# Minibinder design against a DUF2188 domain-containing protein

The target is a DUF2188 domain-containing protein from Actinomycetes.

Target sequence: MATSVTHEVWIELCSGGRAFVGQEIATRAEASAIANTWIRIARDEPDGMHETMTGSGIVVRGSAIVAVRVQKEVPRRPLAPPRDGSWL

Starting binder: SISPEARERLRIIAELIRNFPHSRAGKREILELVRQNEEAILSYLRRSDDPEAKAILRFIERLKREFGQ

Folding the sequences together gives this model.
Amino acid sequence: MATSVTHEVWIELCSGGRAFVGQEIATRAEASAIANTWIRIARDEPDGMHETMTGSGIVVRGSAIVAVRVQKEVPRRPLAPPRDGSWL
Amino acid sequence: SISPEARERLRIIAELIRNFPHSRAGKREILELVRQNEEAILSYLRRSDDPEAKAILRFIERLKREFGQ
């Protein structure tokens, strides 16, 4: 099984907590796009409520977001197979 | 037959659709990425027989109607 460095994206909240909004993302470009979208939410939709990850049930108000971070992960165990995108 | 640049953008678009199917901010970001390589991306998706590619195409077409593009 091939392994590669993955990326995570998380937000810091004004409450002092943090939440993941992206995990196990294959490329920096994809992670940055997710981060940019959350920056747009914080900037342009301060009163909007947004789920942190699809299906998480954790919802944050745009005004609660104080920072968005992209960080590389170093795998500690074998990664799940890449998402199917073979048609690309 | 799709350029490496357009392929990378299409991969990003697919990821954003998965993460932000209901978010106005996500939808705007997706449309912006499509516009940057529109002919290449849409022509590739239209020619593809893959169901995922067709779902992405339908999603993009819906977004264009939603945002008046």

All structures and binding outcomes here were computed by a model, and none was measured.

## Around target R40 and E30

Trial 1 made the swap E29→S in binder helix 2, where the glutamate formed a salt bridge with target R40. Predicted affinity fell sharply, and the model could no longer place the binder with confidence. Serine is short and uncharged, so losing the charge pair was the likely cause.

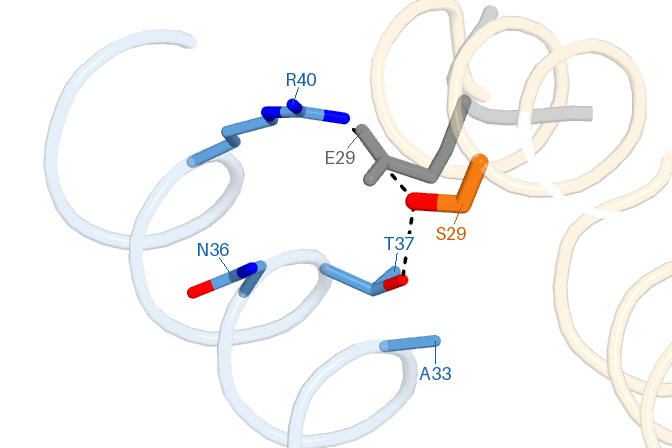
E29→S beside target T37 and R40, with the old side chain in gray, the new one in orange and target residues in blue. Dashes in these pictures mark polar contacts in a single prediction; the discussion ignores those that don't recur across predictions.

Trial 2 tested E15→Y in helix 1. The glutamate lay against target E30, bringing like charges close together. The swap was predicted to be very harmful and gave no reliable pose. Although tyrosine removed the repulsion, its large ring may not have fitted the space.

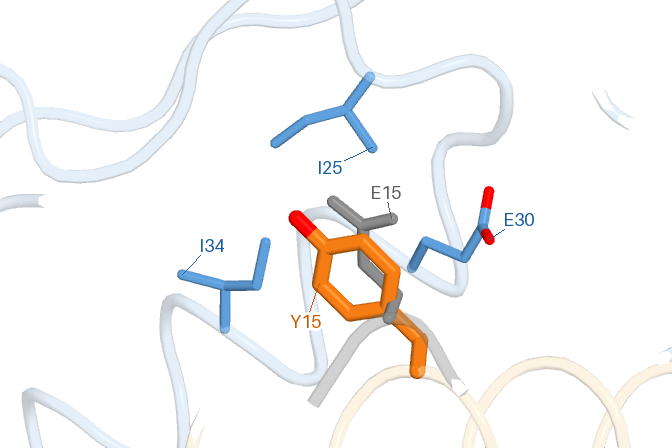
E15→Y with target I25, E30 and I34.

Trial 3 paired A25→R with R28→Q, both in helix 2. A25 rested on target R40 and I41 and made a backbone hydrogen bond to target E45, while R28 only grazed R40. The modelled interaction got much weaker, with no dependable binding position. A long, positive side chain at 25 could have crowded and repelled R40, though the swaps were not tested separately.

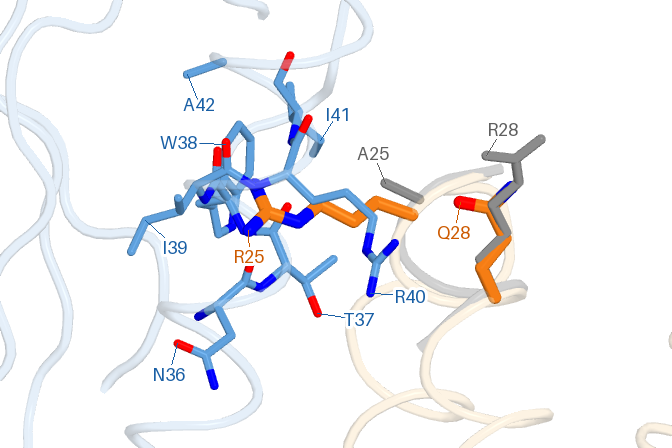
A25→R and R28→Q, overlaid on the earlier pose, near target T37, R40 and I41.

## The target's helical face and C-terminal end

Trial 4 combined F20→Q, Y44→W and A53→V. F20, in the loop after binder helix 1, lay across target I34, T37 and W38. Y44 in helix 3 and A53 in helix 4 both touched target W87, and Y44 also hydrogen-bonded to its backbone. The set was expected to hurt badly, and the pose became uncertain. Glutamine probably covered the hydrophobic patch less well than phenylalanine, but the added bulk at 44 and 53 could also have contributed.

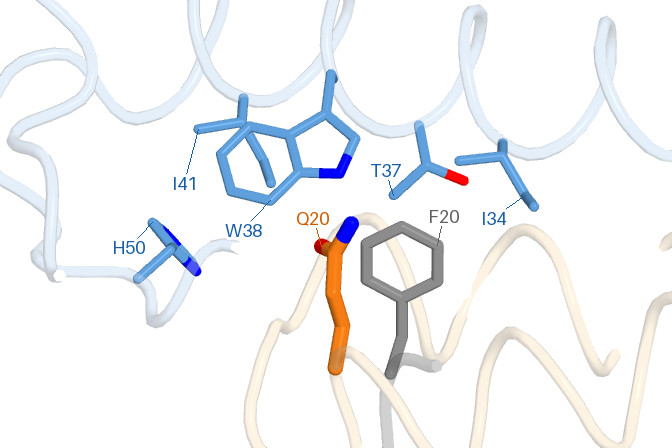
F20→Q with target I34, T37, W38 and I41.

Trial 5 put two leucines into helix 2, R24→L and E29→L. R24 had brushed target E45, and E29 had paired with target R40. Predicted affinity dropped steeply, and no trustworthy complex emerged. As in trial 1, the salt bridge from position 29 was no longer possible, which may have been enough.

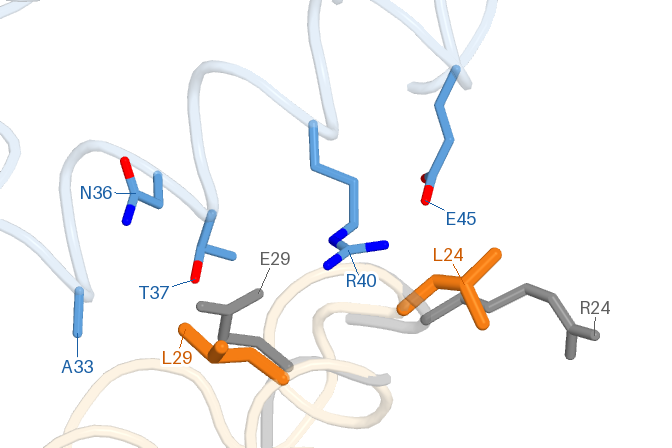
E29→L and R24→L, overlaid on the earlier pose, with target T37, R40 and E45.

Trial 6 changed only L16→F, at a helix 1 position that sat against target A33 and I34. This was predicted to be strongly harmful, leaving the binder without a well-defined position. Both residues are hydrophobic, so the trouble was probably the size or shape of the rigid ring.

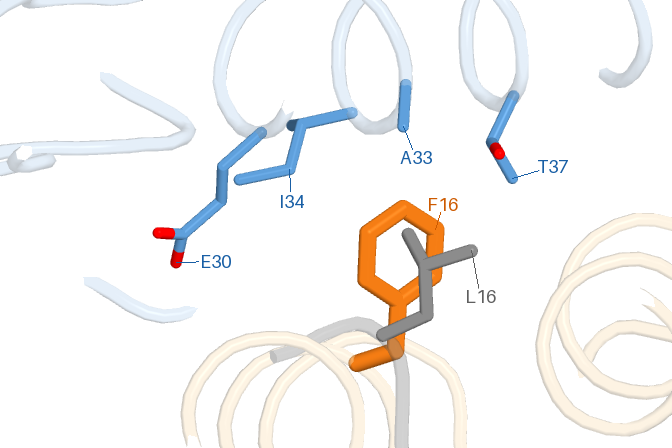
L16→F facing target A33, I34 and T37.

Trial 7 made R28→P, E29→M and D50→E. R28 lightly touched target R40, E29 formed the salt bridge to it, and D50, in a binder loop, lay against target W87. The modelled interaction weakened greatly and had no reliable geometry. Methionine could not replace the negative charge, and proline tends to disrupt helices, so either might have been responsible.

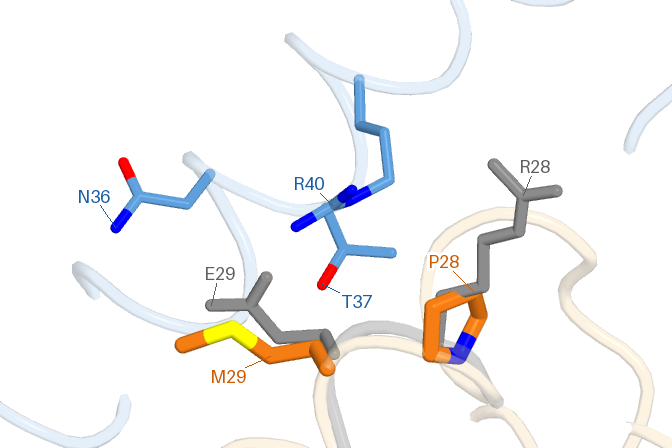
E29→M and R28→P, overlaid on the earlier pose, with target N36, T37 and R40.

Trial 8 joined L16→I to E32→L. L16 contacted target A33 and I34, and E32 in helix 2 also formed a salt bridge with target R40. The pair was expected to hurt severely, and the model did not settle on a pose. Isoleucine branches closer to the backbone and may have fitted poorly, while leucine at 32 gave up a charge pair.

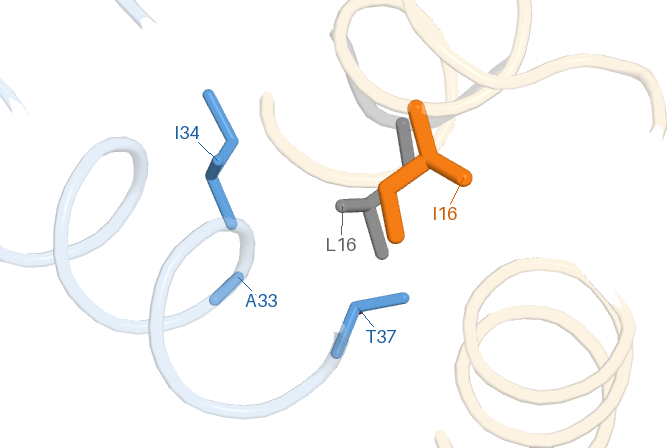
L16→I, overlaid on the earlier pose, with target A33, I34 and T37.

Trial 9 tried I12→L and I56→V. I12 in helix 1 lay on target A29 and E30, and I56 in helix 4 on target W87. Predicted affinity fell a long way, again without a credible pose. The contacts did not explain so large an effect from such conservative swaps. The starting design was still the reference.

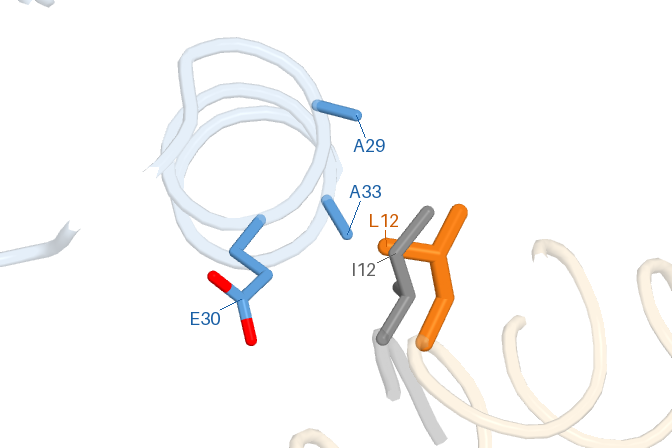
I12→L with target A29, E30 and A33.

## Binder helix 1 and the loop after it

Trial 10 made E15→I and N19→V in helix 1. E15 pressed against the like-charged target E30, and N19 against target I34. The pair was predicted to be helpful, and this design became the reference. I15 still lay on E30, while V19 made only light contact with target I34 and T54. Elsewhere, binder Y44 gained contact with target L88, and binder E52 came near the like-charged target D84. Isoleucine plausibly relieved the repulsion at 15 without tyrosine's bulk, although neither swap was tested alone.

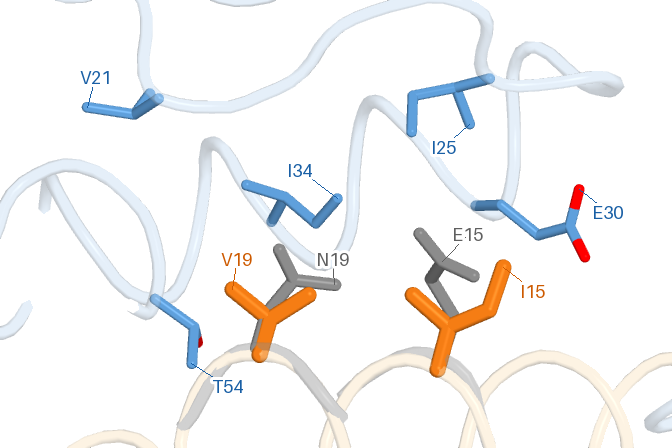
E15→I and N19→V with target E30, I34 and T54.

Trial 11 combined R7→F and R18→Y in helix 1 with R28→K in helix 2. In the new reference, R7 touched target L88, R18 formed a salt bridge with target D84, and R28 leaned on target R40. The modelled interaction got far weaker. K28 stayed against R40, but neither aromatic residue found a stable partner. Binder L10 lost target W87 and L88, and binder Y44 lost its hydrogen bond to W87. A looser hold on the target's C-terminal end may have outweighed a new salt bridge between binder R11 and target E30.

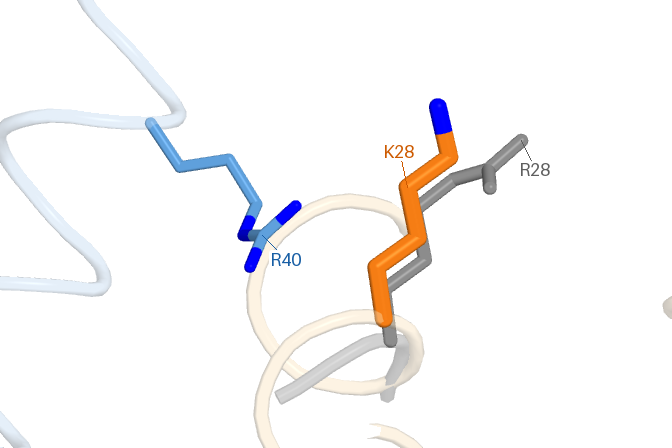
R28→K beside target R40.

Trial 12 was the single swap V19→M, where valine had only just reached target I34 and T54. Predicted affinity rose, and M19 was carried into the reference. Methionine settled against I34, while binder F20 gave up its contact with that residue. The longer, flexible hydrophobic chain probably covered I34 better than short valine or polar asparagine had.

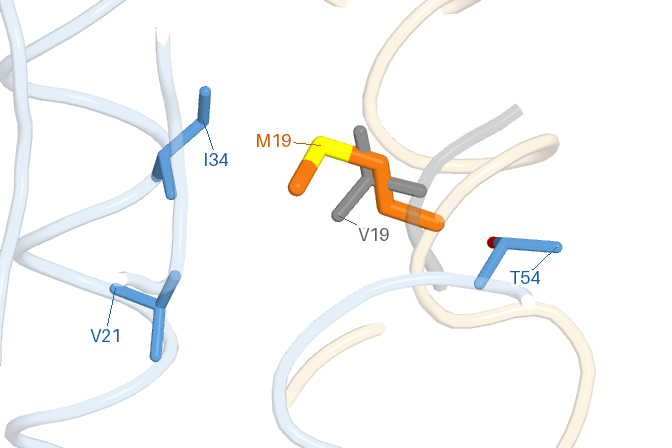
V19→M with target V21, I34 and T54.

Trial 13 made I15→T, F20→E and R28→F. I15 lay on target E30 and I34, F20 covered target T37, W38 and I41, and R28 grazed target R40 and D44. Together they were predicted to be very harmful. T15 hydrogen-bonded to E30 but lost I34, E20 merely brushed target T54, and F28 hardly met R40. Binder A25 also lost target I41, though binder S23 gained it. As in trial 4, a polar residue had replaced F20, so the loss of hydrophobic cover was a likely contributor.

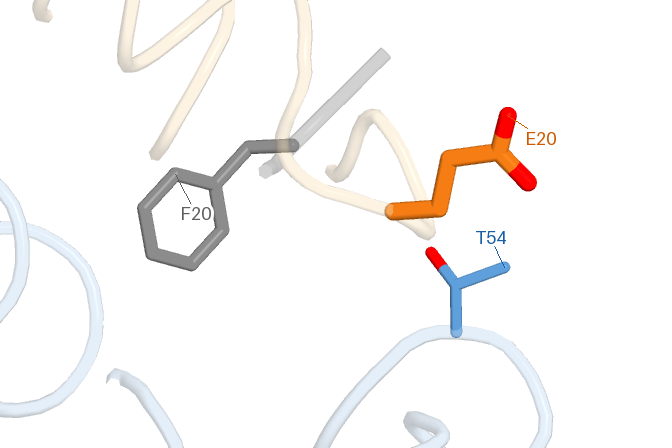
F20→E with target T54, the old binder overlaid on the new pose.

## Around target T37, R40 and E45

Trial 14 combined E29→D, Y44→A and I56→A. E29 held its salt bridge with target R40, but by then Y44 only skimmed target L88 and I56 had no consistent target contact. The set was expected to help, and all three swaps entered the reference. D29 kept the salt bridge and added a hydrogen bond to target T37, while neither alanine made steady contact. Binder S23 gained a hydrogen bond to target E45, and binder L16 left target A33 and I34. The shorter acid may have been better placed to engage T37 and R40 together, but the alanines could also have mattered.

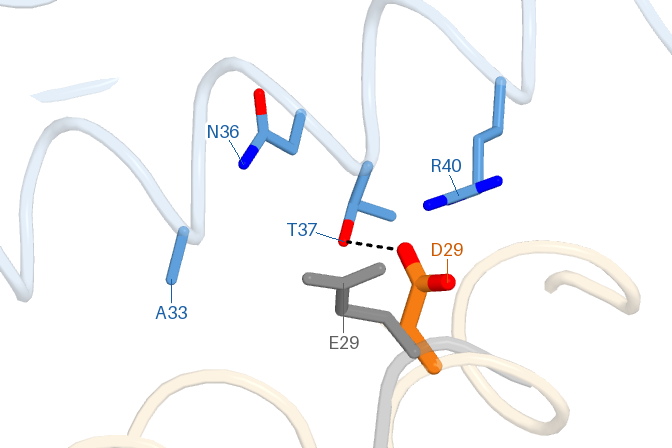
E29→D with target A33, N36, T37 and R40.

Trial 15 tested R18→Y and D29→L. R18 had slight contact with target T54, and D29 was bonded to target T37 and R40. Predicted affinity fell heavily. Y18 lay against T54, and L29 touched target A33 but made neither of the aspartate's bonds. Binder E32 formed a salt bridge with R40 and binder E8 reached target A29, apparently without making up for the missing acid at 29.

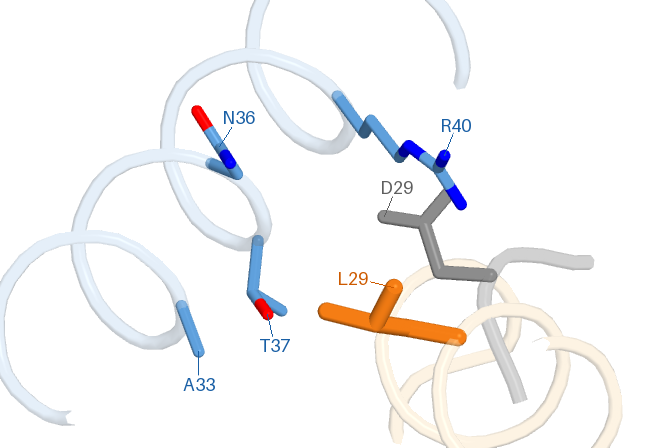
D29→L with target A33, T37 and R40.

Trial 16 made I12→T, I15→Q and D29→S. I12 sat on target A29 and E30, I15 on target E30 and I34, and D29 engaged target T37 and R40. The modelled interaction got weaker, though less drastically than in trial 15. T12 kept only E30, Q15 made faint contact with its partners, and binder R11 lost its salt bridge with E30. Binder E8 and A14 picked up target T27 and W87, respectively. S29 hydrogen-bonded to both T37 and R40, which may have softened the loss of charge in this design, whereas the same residue in trial 1 had left no reliable pose.

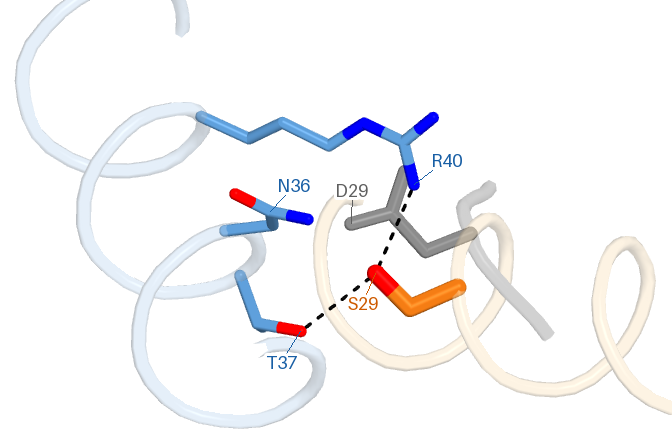
D29→S with target N36, T37 and R40.

Trial 17 changed only A25→N, where alanine nestled against target R40 and I41 and bonded through its backbone to target E45. The swap was predicted to be highly harmful. N25 kept R40 and the backbone bond, and even added a hydrogen bond to E45, but it lost I41. Together with trial 3, this suggested a tight site poorly suited to larger polar residues.

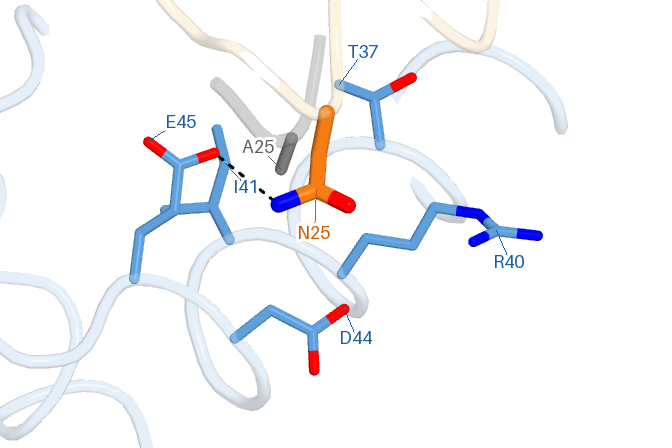
A25→N with target R40, I41 and E45.

## The resulting interface

The best design came from trial 14 and carried E15→I, N19→M (by way of valine), E29→D, Y44→A and I56→A. Its predicted binding was far stronger than that of the start, and its interface was modelled with confidence.

Final binder: SISPEARERLRIIAILIRMFPHSRAGKRDILELVRQNEEAILSALRRSDDPEAKAALRFIERLKREFGQ

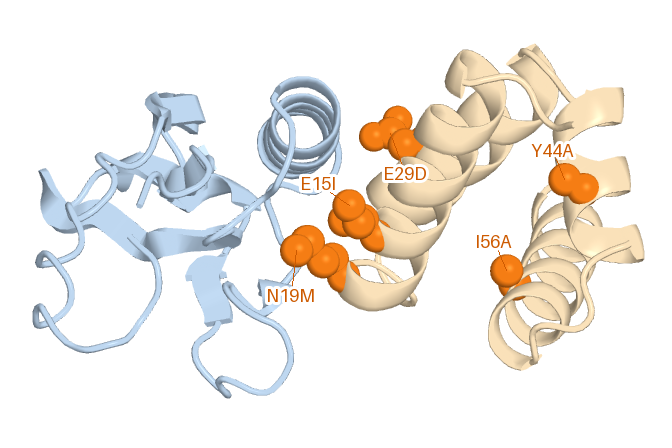
The final complex, with the target in pale blue, the binder in pale orange and side chains that differ from the start as orange spheres.

The predictions favored a binder that covered the target's helical face from A29 to I41 with well-fitted hydrophobic side chains. Binder I12 lay on target A29 and E30, I15 on E30 and I34, M19 on I34, and F20 on T37, W38 and I41. A small alanine at binder position 25 suited target R40 and I41.

Polar contacts bordered this patch. The predictions most consistently favored an acid at binder position 29, with aspartate reaching both target R40 and T37. Binder R11 paired with target E30, while S23 and the backbone at 24 and 25 hydrogen-bonded to target E45. The early contacts with target W87 and L88 were absent from the final interface.

The predictions disfavored an uncharged residue at 29, larger polar residues at 25, and the aromatic rings tried at 15 and 16. Less certainly, because those swaps came in groups, they also argued against polar residues at 12, 15 and 20, and against keeping an acid at 15 beside target E30.